User: The target is a polymer-forming cytoskeletal protein from Caudoviricetes: MTSIDSYVQEAGTIDDNVNVVDGGSLVLGGMITGTLVVHQGGNATVNGMVSHLHVLSGGSAELAGTCTGTVTNEGNLRVVGVVSGSLTTAEGAHTSIAAGAIVDGRRH
The starting minibinder is: SMTKYELATKIQNVARELGFVELVKKLVKIMKKMEKNKSMPASEVIKMFRKEIKEVKKKKKSKEVDELVKEFDKLVKKYEKQQKEKKKN

This is the structural model for those sequences.
Amino acid sequence: MTSIDSYVQEAGTIDDNVNVVDGGSLVLGGMITGTLVVHQGGNATVNGMVSHLHVLSGGSAELAGTCTGTVTNEGNLRVVGVVSGSLTTAEGAHTSIAAGAIVDGRRH
Amino acid sequence: SMTKYELATKIQNVARELGFVELVKKLVKIMKKMEKNKSMPASEVIKMFRKEIKEVKKKKKSKEVDELVKEFDKLVKKYEKQQKEKKKN
């Protein structure tokens, strides 16, 4: 399990789950083959690929690349790119889907 | 510097923005193969993407298809130029 608590730019592949915790900020140009979990106070920008994305309450993420699996949002999420699987937004969470994003095979 | 994963997502985003929804689905399938085979060279991904784009071109002639091909070639060129210069930095 990898935890990020500072500013990190990652261009490689991480074969694990990744946690962006309070104070952490991830810019991913590479790939995470597990779940990227963005905790309260964490921030992630995905320009590359993730298998799964989970944004917890108080977390913030932008998906400009591709999620090949599912997205679960309990915080703040902006989707610009592609979610291949489902996208679930919890009560109280905020998901913004840019015009033309593709979620679960449907163009928005 | 653009990674092969960023290259793939940028090409897919061009297809998405131009409205080629079925093409995007096929490109995602190729990207899932990249996910399973992390040593897959970018050249192989580019070849598979080019094949799918050629299939779209065969079925339809339009300004959108012309733009798709143009932007695809531009992104591939940028990536390849970047890779040639990588060893100097």
């Amino acid at each position: 399990m990898t935890s990020i608590d500072s500013y990190v730019q990652e261009a490689g592949t991480i074969d694990d789950n990744v946690n962006v915790v309070d104070g952490g900020s991830l810019v991913l140009g590479g790939m995470i083959t597990g779940t990227l979990v963005v905790h309260q106070g964490g921030n992630a920008t995905v320009n590359g690929m993730v298998s799964h994305l989970h944004v917890l309450s108080g977390g913030s993420a932008e998906l400009a690349g591709t999620c090949t699996g599912t997205v679960t949002n309990e915080g703040n999420l902006r989707v610009v790119g592609v979610v291949s699987g489902s996208l679930t937004t919890a009560e109280g969470a905020h998901t913004s889907i840019a015009a033309g994003a593709i979620v679960d095979g449907r163009r928005h | 510097s653009m990674t092969k994963y960023e290259l793939a997502t940028k090409i897919q985003n061009v297809a998405r923005e131009l409205g080629f929804v079925e093409l995007v689905k096929k490109l995602v399938k190729i990207m899932k193969k990249m996910e399973k085979n992390k040593s897959m060279p970018a050249s192989e991904v580019i070849k598979m993407f080019r094949k799918e784009i050629k299939e779209v071109k065969k079925k339809k002639k339009s300004k959108e298809v012309d733009e798709l091909v143009k932007e695809f070639d531009k992104l591939v060129k940028k990536y390849e130029k970047q890779q040639k210069e990588k060893k100097k930095n």
Where do they meet?

Model: The binder's first two helices lie across glycine-rich target loops, which offer exposed backbone alongside Met31, Met49, Thr66 and Ile102. All structures and binding effects here are computed, not measured, and reflect how a structure prediction model judges the interface.

User: What happens in the binder with serine in place of Thr9 and glutamine in place of Met31?

Model: Thr9 hydrogen-bonds to the target's Asn47 backbone, and binder Met31 rests on target Met49 and Thr66. Predicted binding is improved, making this mutant the incumbent, the design that further mutations build on. Ser9 bonds to the target's Gly48 backbone, and both new residues bond to Thr66. Satisfying that hydroxyl may help, though neither mutation can be credited alone.

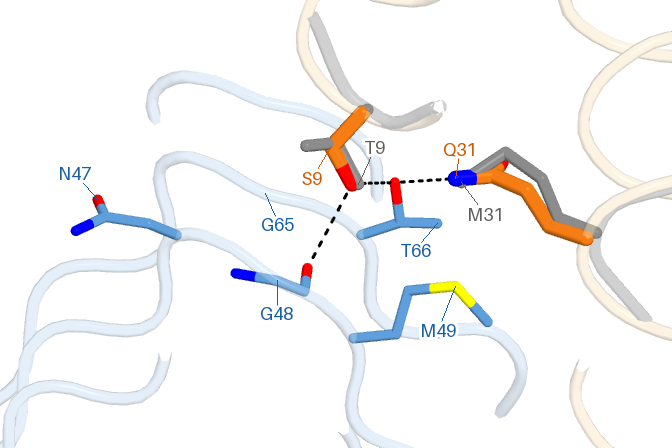
Serine at binder position 9 and glutamine at 31 near target Gly48, Met49 and Thr66, with old side chains gray, new ones orange and target residues blue. In every panel, a dashed line is a polar contact in that particular model; the text follows the consensus of the predictions, so the two can differ.

User: What about phenylalanine in place of Tyr5 and leucine in place of Glu35?

Model: Tyr5 hydrogen-bonds to target Thr13, and Glu35 to Ser51 and Thr68. The result is a predicted loss. Both replacements touch the target's Met31 and Met49 but cannot form those bonds, suggesting that hydrophobic contact is no substitute.

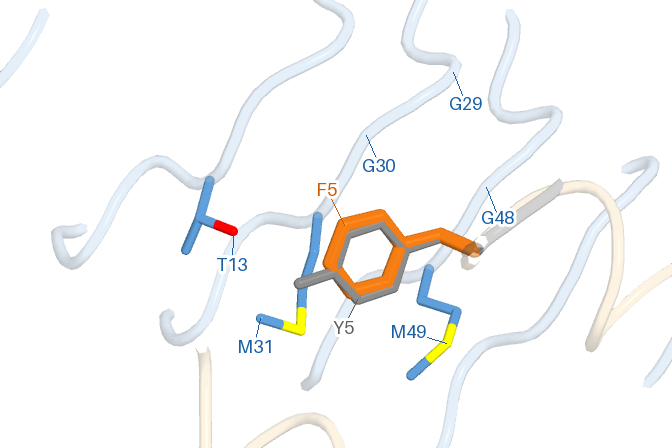
Phenylalanine in place of Tyr5, near target Thr13, Met31 and Met49.

User: And histidine in place of each of Tyr5, Gln12 and Gln31?

Model: The tyrosine bonds to target Thr13, and both glutamines to Thr66. Predicted binding is sharply reduced. The histidines preserve the packing but make none of these bonds, perhaps because their rings put the polar atoms out of reach.

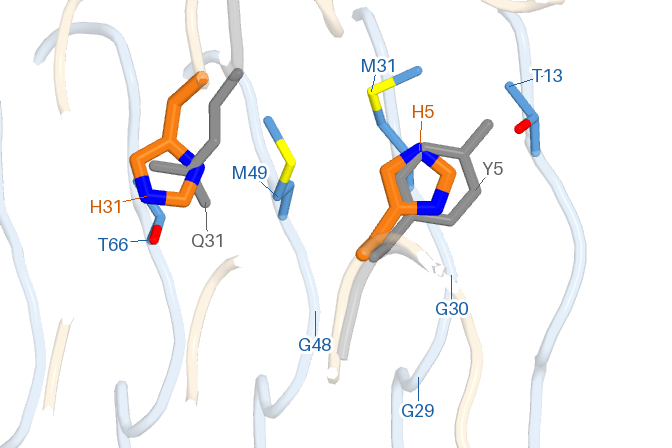
Histidines in place of Tyr5 and Gln31, near target Thr13, Met49 and Thr66.

User: Asparagine in place of Ser9, with lysine in place of Gln12?

Model: Both existing residues bond to target Thr66, and Ser9 also to Gly48. This brings a large predicted loss. The mutant has no reliable placement on the target, so contacts cannot explain why.

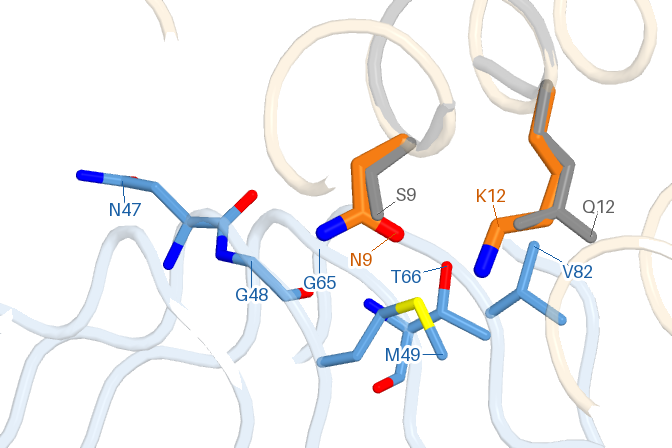
Asparagine at 9 and lysine at 12, overlaid on the incumbent's pose near target Gly48, Thr66 and Val82.

User: How about valine in place of Gln12, methionine in place of Lys25 and alanine in place of Lys87?

Model: Gln12 contacts target Thr66 and Val82, Lys25 lies against Gly105, and Lys87 has no lasting partner. Predicted binding is improved, and all three mutations enter the incumbent. Val12 only grazes the target, Met25 still meets Gly105, and Ala87 stays unengaged. Elsewhere, binder Val21 gains contact with target Ile102, and the backbone of binder Arg16 bonds to target Arg107. The helices may settle better, but the mutation responsible is unclear.

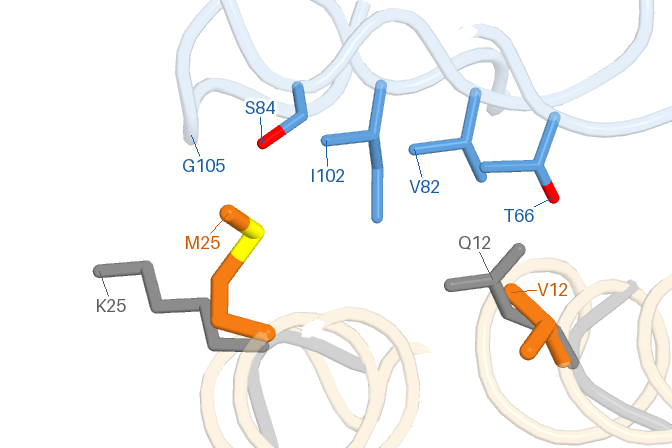
Valine at 12 and methionine at 25, near target Thr66, Val82 and Gly105.

User: What does serine in place of Thr3 do?

Model: Thr3, in the opening loop, touches target Ala11 and bonds to the Gly29 backbone. A predicted gain makes this mutant the incumbent. Ser3 keeps both interactions, and binder Glu6 adds a backbone-to-backbone bond with Gly29. Removing the methyl group may let the chains approach more closely.

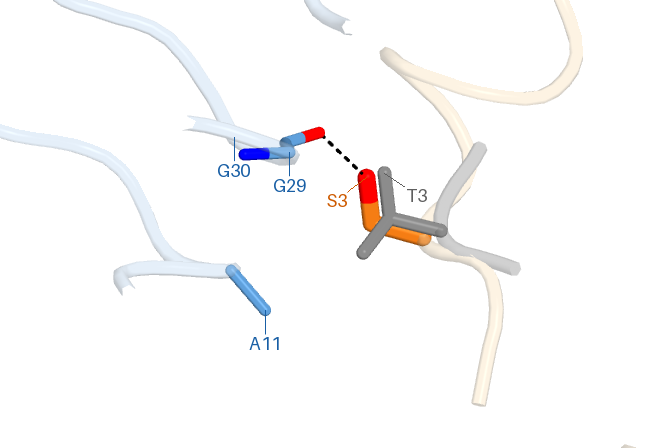
Serine in place of Thr3, near target Ala11 and Gly29.

User: Aspartate in place of Arg16?

Model: Arg16 reaches from the first helix to bond with the target backbone at Val80 and Gly100. Predicted binding is greatly reduced. Asp16 forms a salt bridge with target Arg107 and bonds to the Ile102 backbone, yet these apparently cannot replace arginine's reach and its hydrogen bonds to backbone carbonyls.

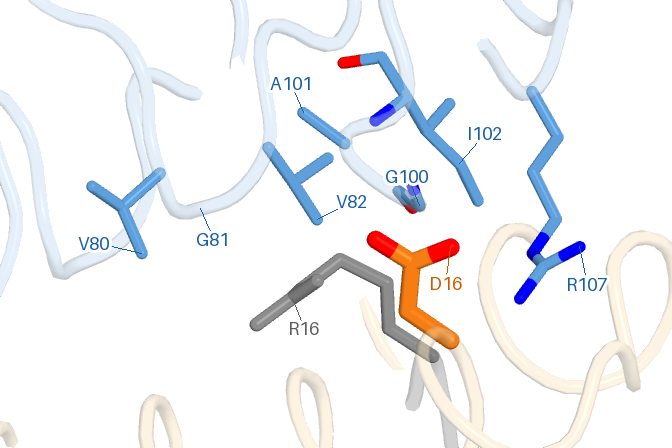
Aspartate in place of Arg16, near target Val80, Gly100 and Arg107.

User: And asparagine in place of Tyr5?

Model: Besides bonding to target Thr13, Tyr5 lays its ring against Gly30, Met31 and Met49. The predicted loss is large, and no dependable complex emerges. Asparagine is probably too short and polar to cover that patch.

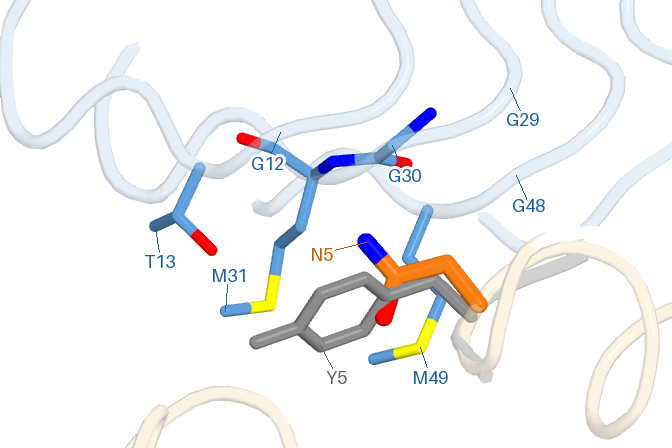
Asparagine at 5, overlaid on the incumbent's pose near target Thr13, Met31 and Met49.

User: What follows from isoleucine in place of Val28 and tyrosine in place of Glu35?

Model: On the second helix, Val28 touches target Thr66, while Glu35 bonds to Ser51 and Thr68. Predicted binding falls steeply. Ile28 shifts to target Val82 and Ser84, and Tyr35 covers more surface but lacks the Thr68 bond. Binder Lys32 also loses its bond to Ser84, so the added bulk may disturb the polar contacts.

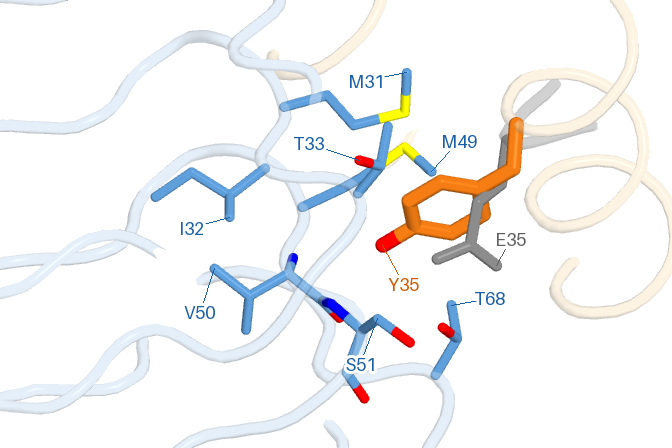
Tyrosine in place of Glu35, near target Met31, Ser51 and Thr68.

User: Alanine in place of Lys32?

Model: Lys32 leans on target Thr68 and hydrogen-bonds to Ser84. Predicted binding is reduced. Ala32 makes no consistent contact, presumably because a methyl group cannot span the gap.

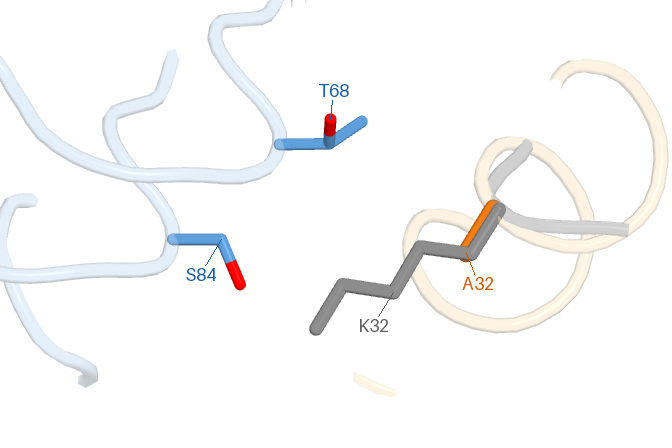
Alanine in place of Lys32, near target Thr68 and Ser84.

User: What about glutamine in place of Ser9, phenylalanine in place of Met25 and threonine in place of Val28?

Model: These positions meet target Gly48, Gly105 and Thr66, respectively. There is a large predicted loss, and the binder's position becomes uncertain. Crowding at position 9 is plausible, but the three effects cannot be separated.

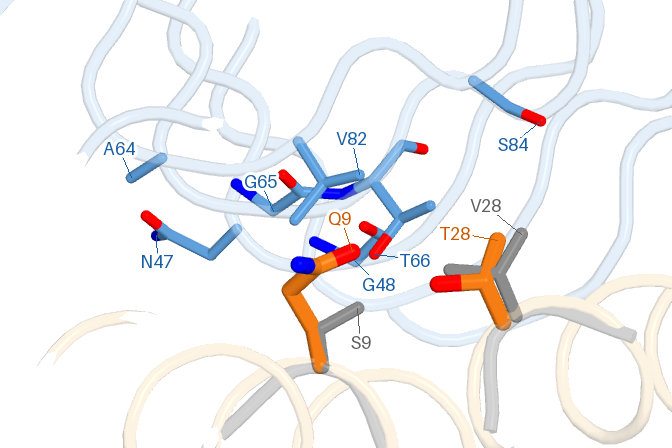
Glutamine at 9 and threonine at 28, overlaid on the incumbent's pose near target Gly48 and Thr66.

User: Asparagine in place of Tyr5, now with aspartate in place of Glu6 and glutamine in place of Met34?

Model: Tyr5 covers target Met31 and Met49, which Met34 only brushes, and Glu6 contacts Gly29 and Asn47. Predicted binding is heavily reduced, with no trustworthy arrangement to inspect. Asn5 alone does likewise, so this says little about the other mutations.

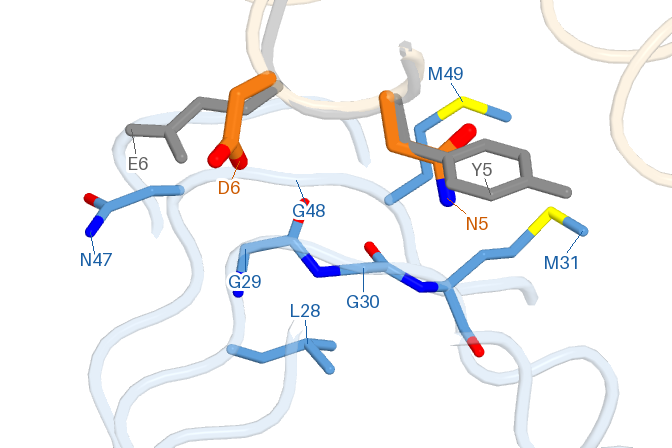
Asparagine at 5 and aspartate at 6, overlaid on the incumbent's pose near target Gly29, Met31 and Asn47.

User: Threonine in place of Glu6, lysine in place of Val24 and phenylalanine in place of Met25?

Model: Glu6 sits against target Gly29 and Asn47, Val24 against Val82 and Ile102, and Met25 against Gly105. The mutant shows a large predicted loss. Phe25 retains its partner, but Thr6 loses Asn47, Lys24 loses Val82, and binder Val21 leaves target Ile102 and Arg107. A charge beside that hydrophobic patch may contribute.

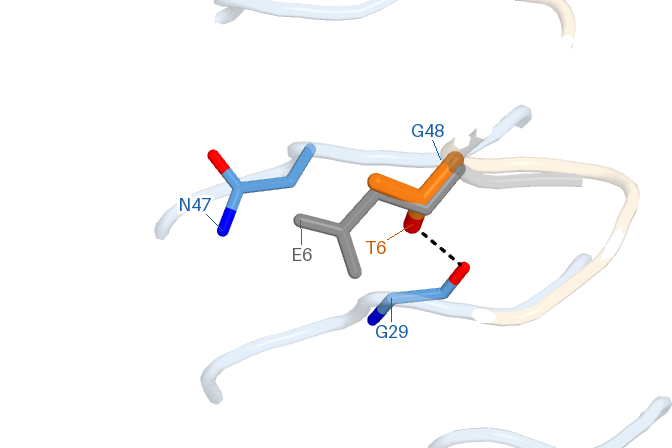
Threonine in place of Glu6, near target Gly29 and Asn47.

User: How do asparagine in place of Arg16 and methionine in place of Lys38 fare?

Model: Arg16 bonds to target Val80 and Gly100, while Lys38, in a loop, forms a salt bridge with Asp15. Together the mutations reduce predicted binding. Asn16 bonds to Gly100 and Arg107 but misses Val80, and Met38 touches Asp15 without pairing charges. Either loss could matter.

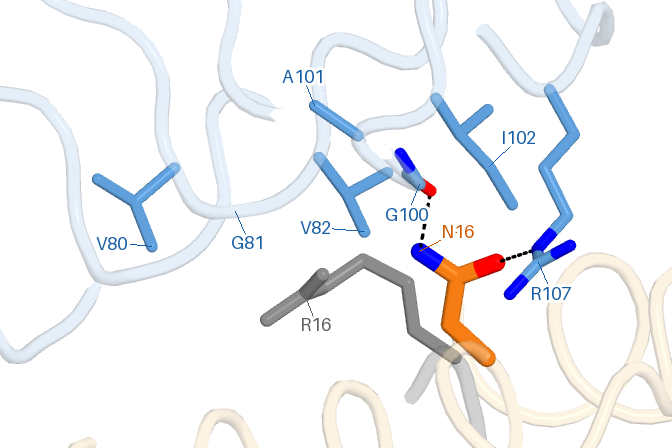
Asparagine in place of Arg16, near target Val80, Gly100 and Arg107.

User: Histidine in place of Ser9?

Model: Ser9 nestles against target Gly48 and bonds to its backbone. Predicted binding is much reduced. His9 bonds to the Asn47 backbone instead, while binder Tyr5 loses target Met49 and binder Glu6 loses its backbone bond to Gly29. The ring likely pushes this stretch of helix away.

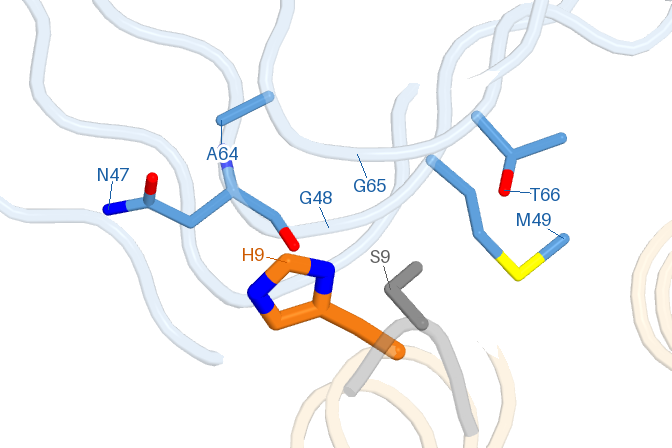
Histidine in place of Ser9, near target Asn47, Gly48 and Gly65.

User: And alanine in place of Ser3, with aspartate in place of Glu35?

Model: Ser3 bonds to target Gly29, and Glu35 to Ser51 and Thr68. A large predicted loss follows. Asp35 keeps both bonds, whereas Ala3 only touches target Ala11. The missing hydroxyl is a likely cause, though shortening the acid may also cost something.

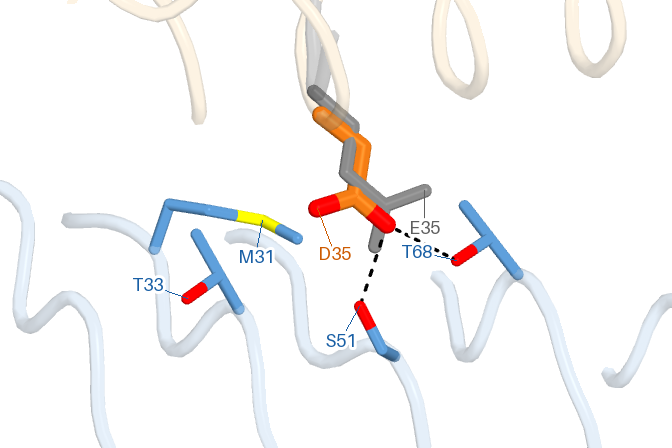
Aspartate in place of Glu35, near target Ser51 and Thr68.

User: Which design is best overall?

Model: The incumbent carrying Ser3, Ser9, Val12, Met25, Gln31 and Ala87 has a confidently modelled interface and greatly improved predicted binding over the start.
Its sequence is: SMSKYELASKIVNVARELGFVELVMKLVKIQKKMEKNKSMPASEVIKMFRKEIKEVKKKKKSKEVDELVKEFDKLVKKYEKQQKEKAKN

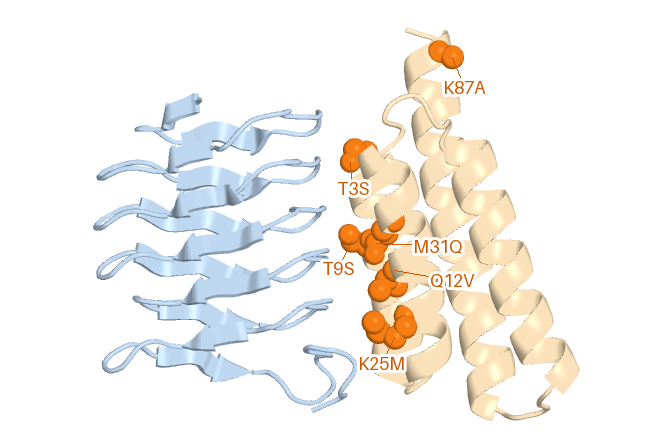
The final complex, with the target pale blue, the binder pale orange and mutated side chains as orange spheres.

User: What does this target want from a binder?

Model: The predictions favor hydrogen bonds to its exposed loop backbone, from small serines at binder positions 3 and 9 and a long arginine at 16. They also favor tyrosine at 5, covering the target's methionines while bonding to Thr13, and lysine at 32, reaching target Ser84.

Combined mutations give more tentative support to binder Gln31 and Glu35 facing target hydroxyls, hydrophobic Val24 beside target Ile102, and Lys38 opposite target Asp15. The predictions argue against bulk at 9, shortening residues 5, 16 or 32, and trading the hydrogen bonds at 35 for extra packing.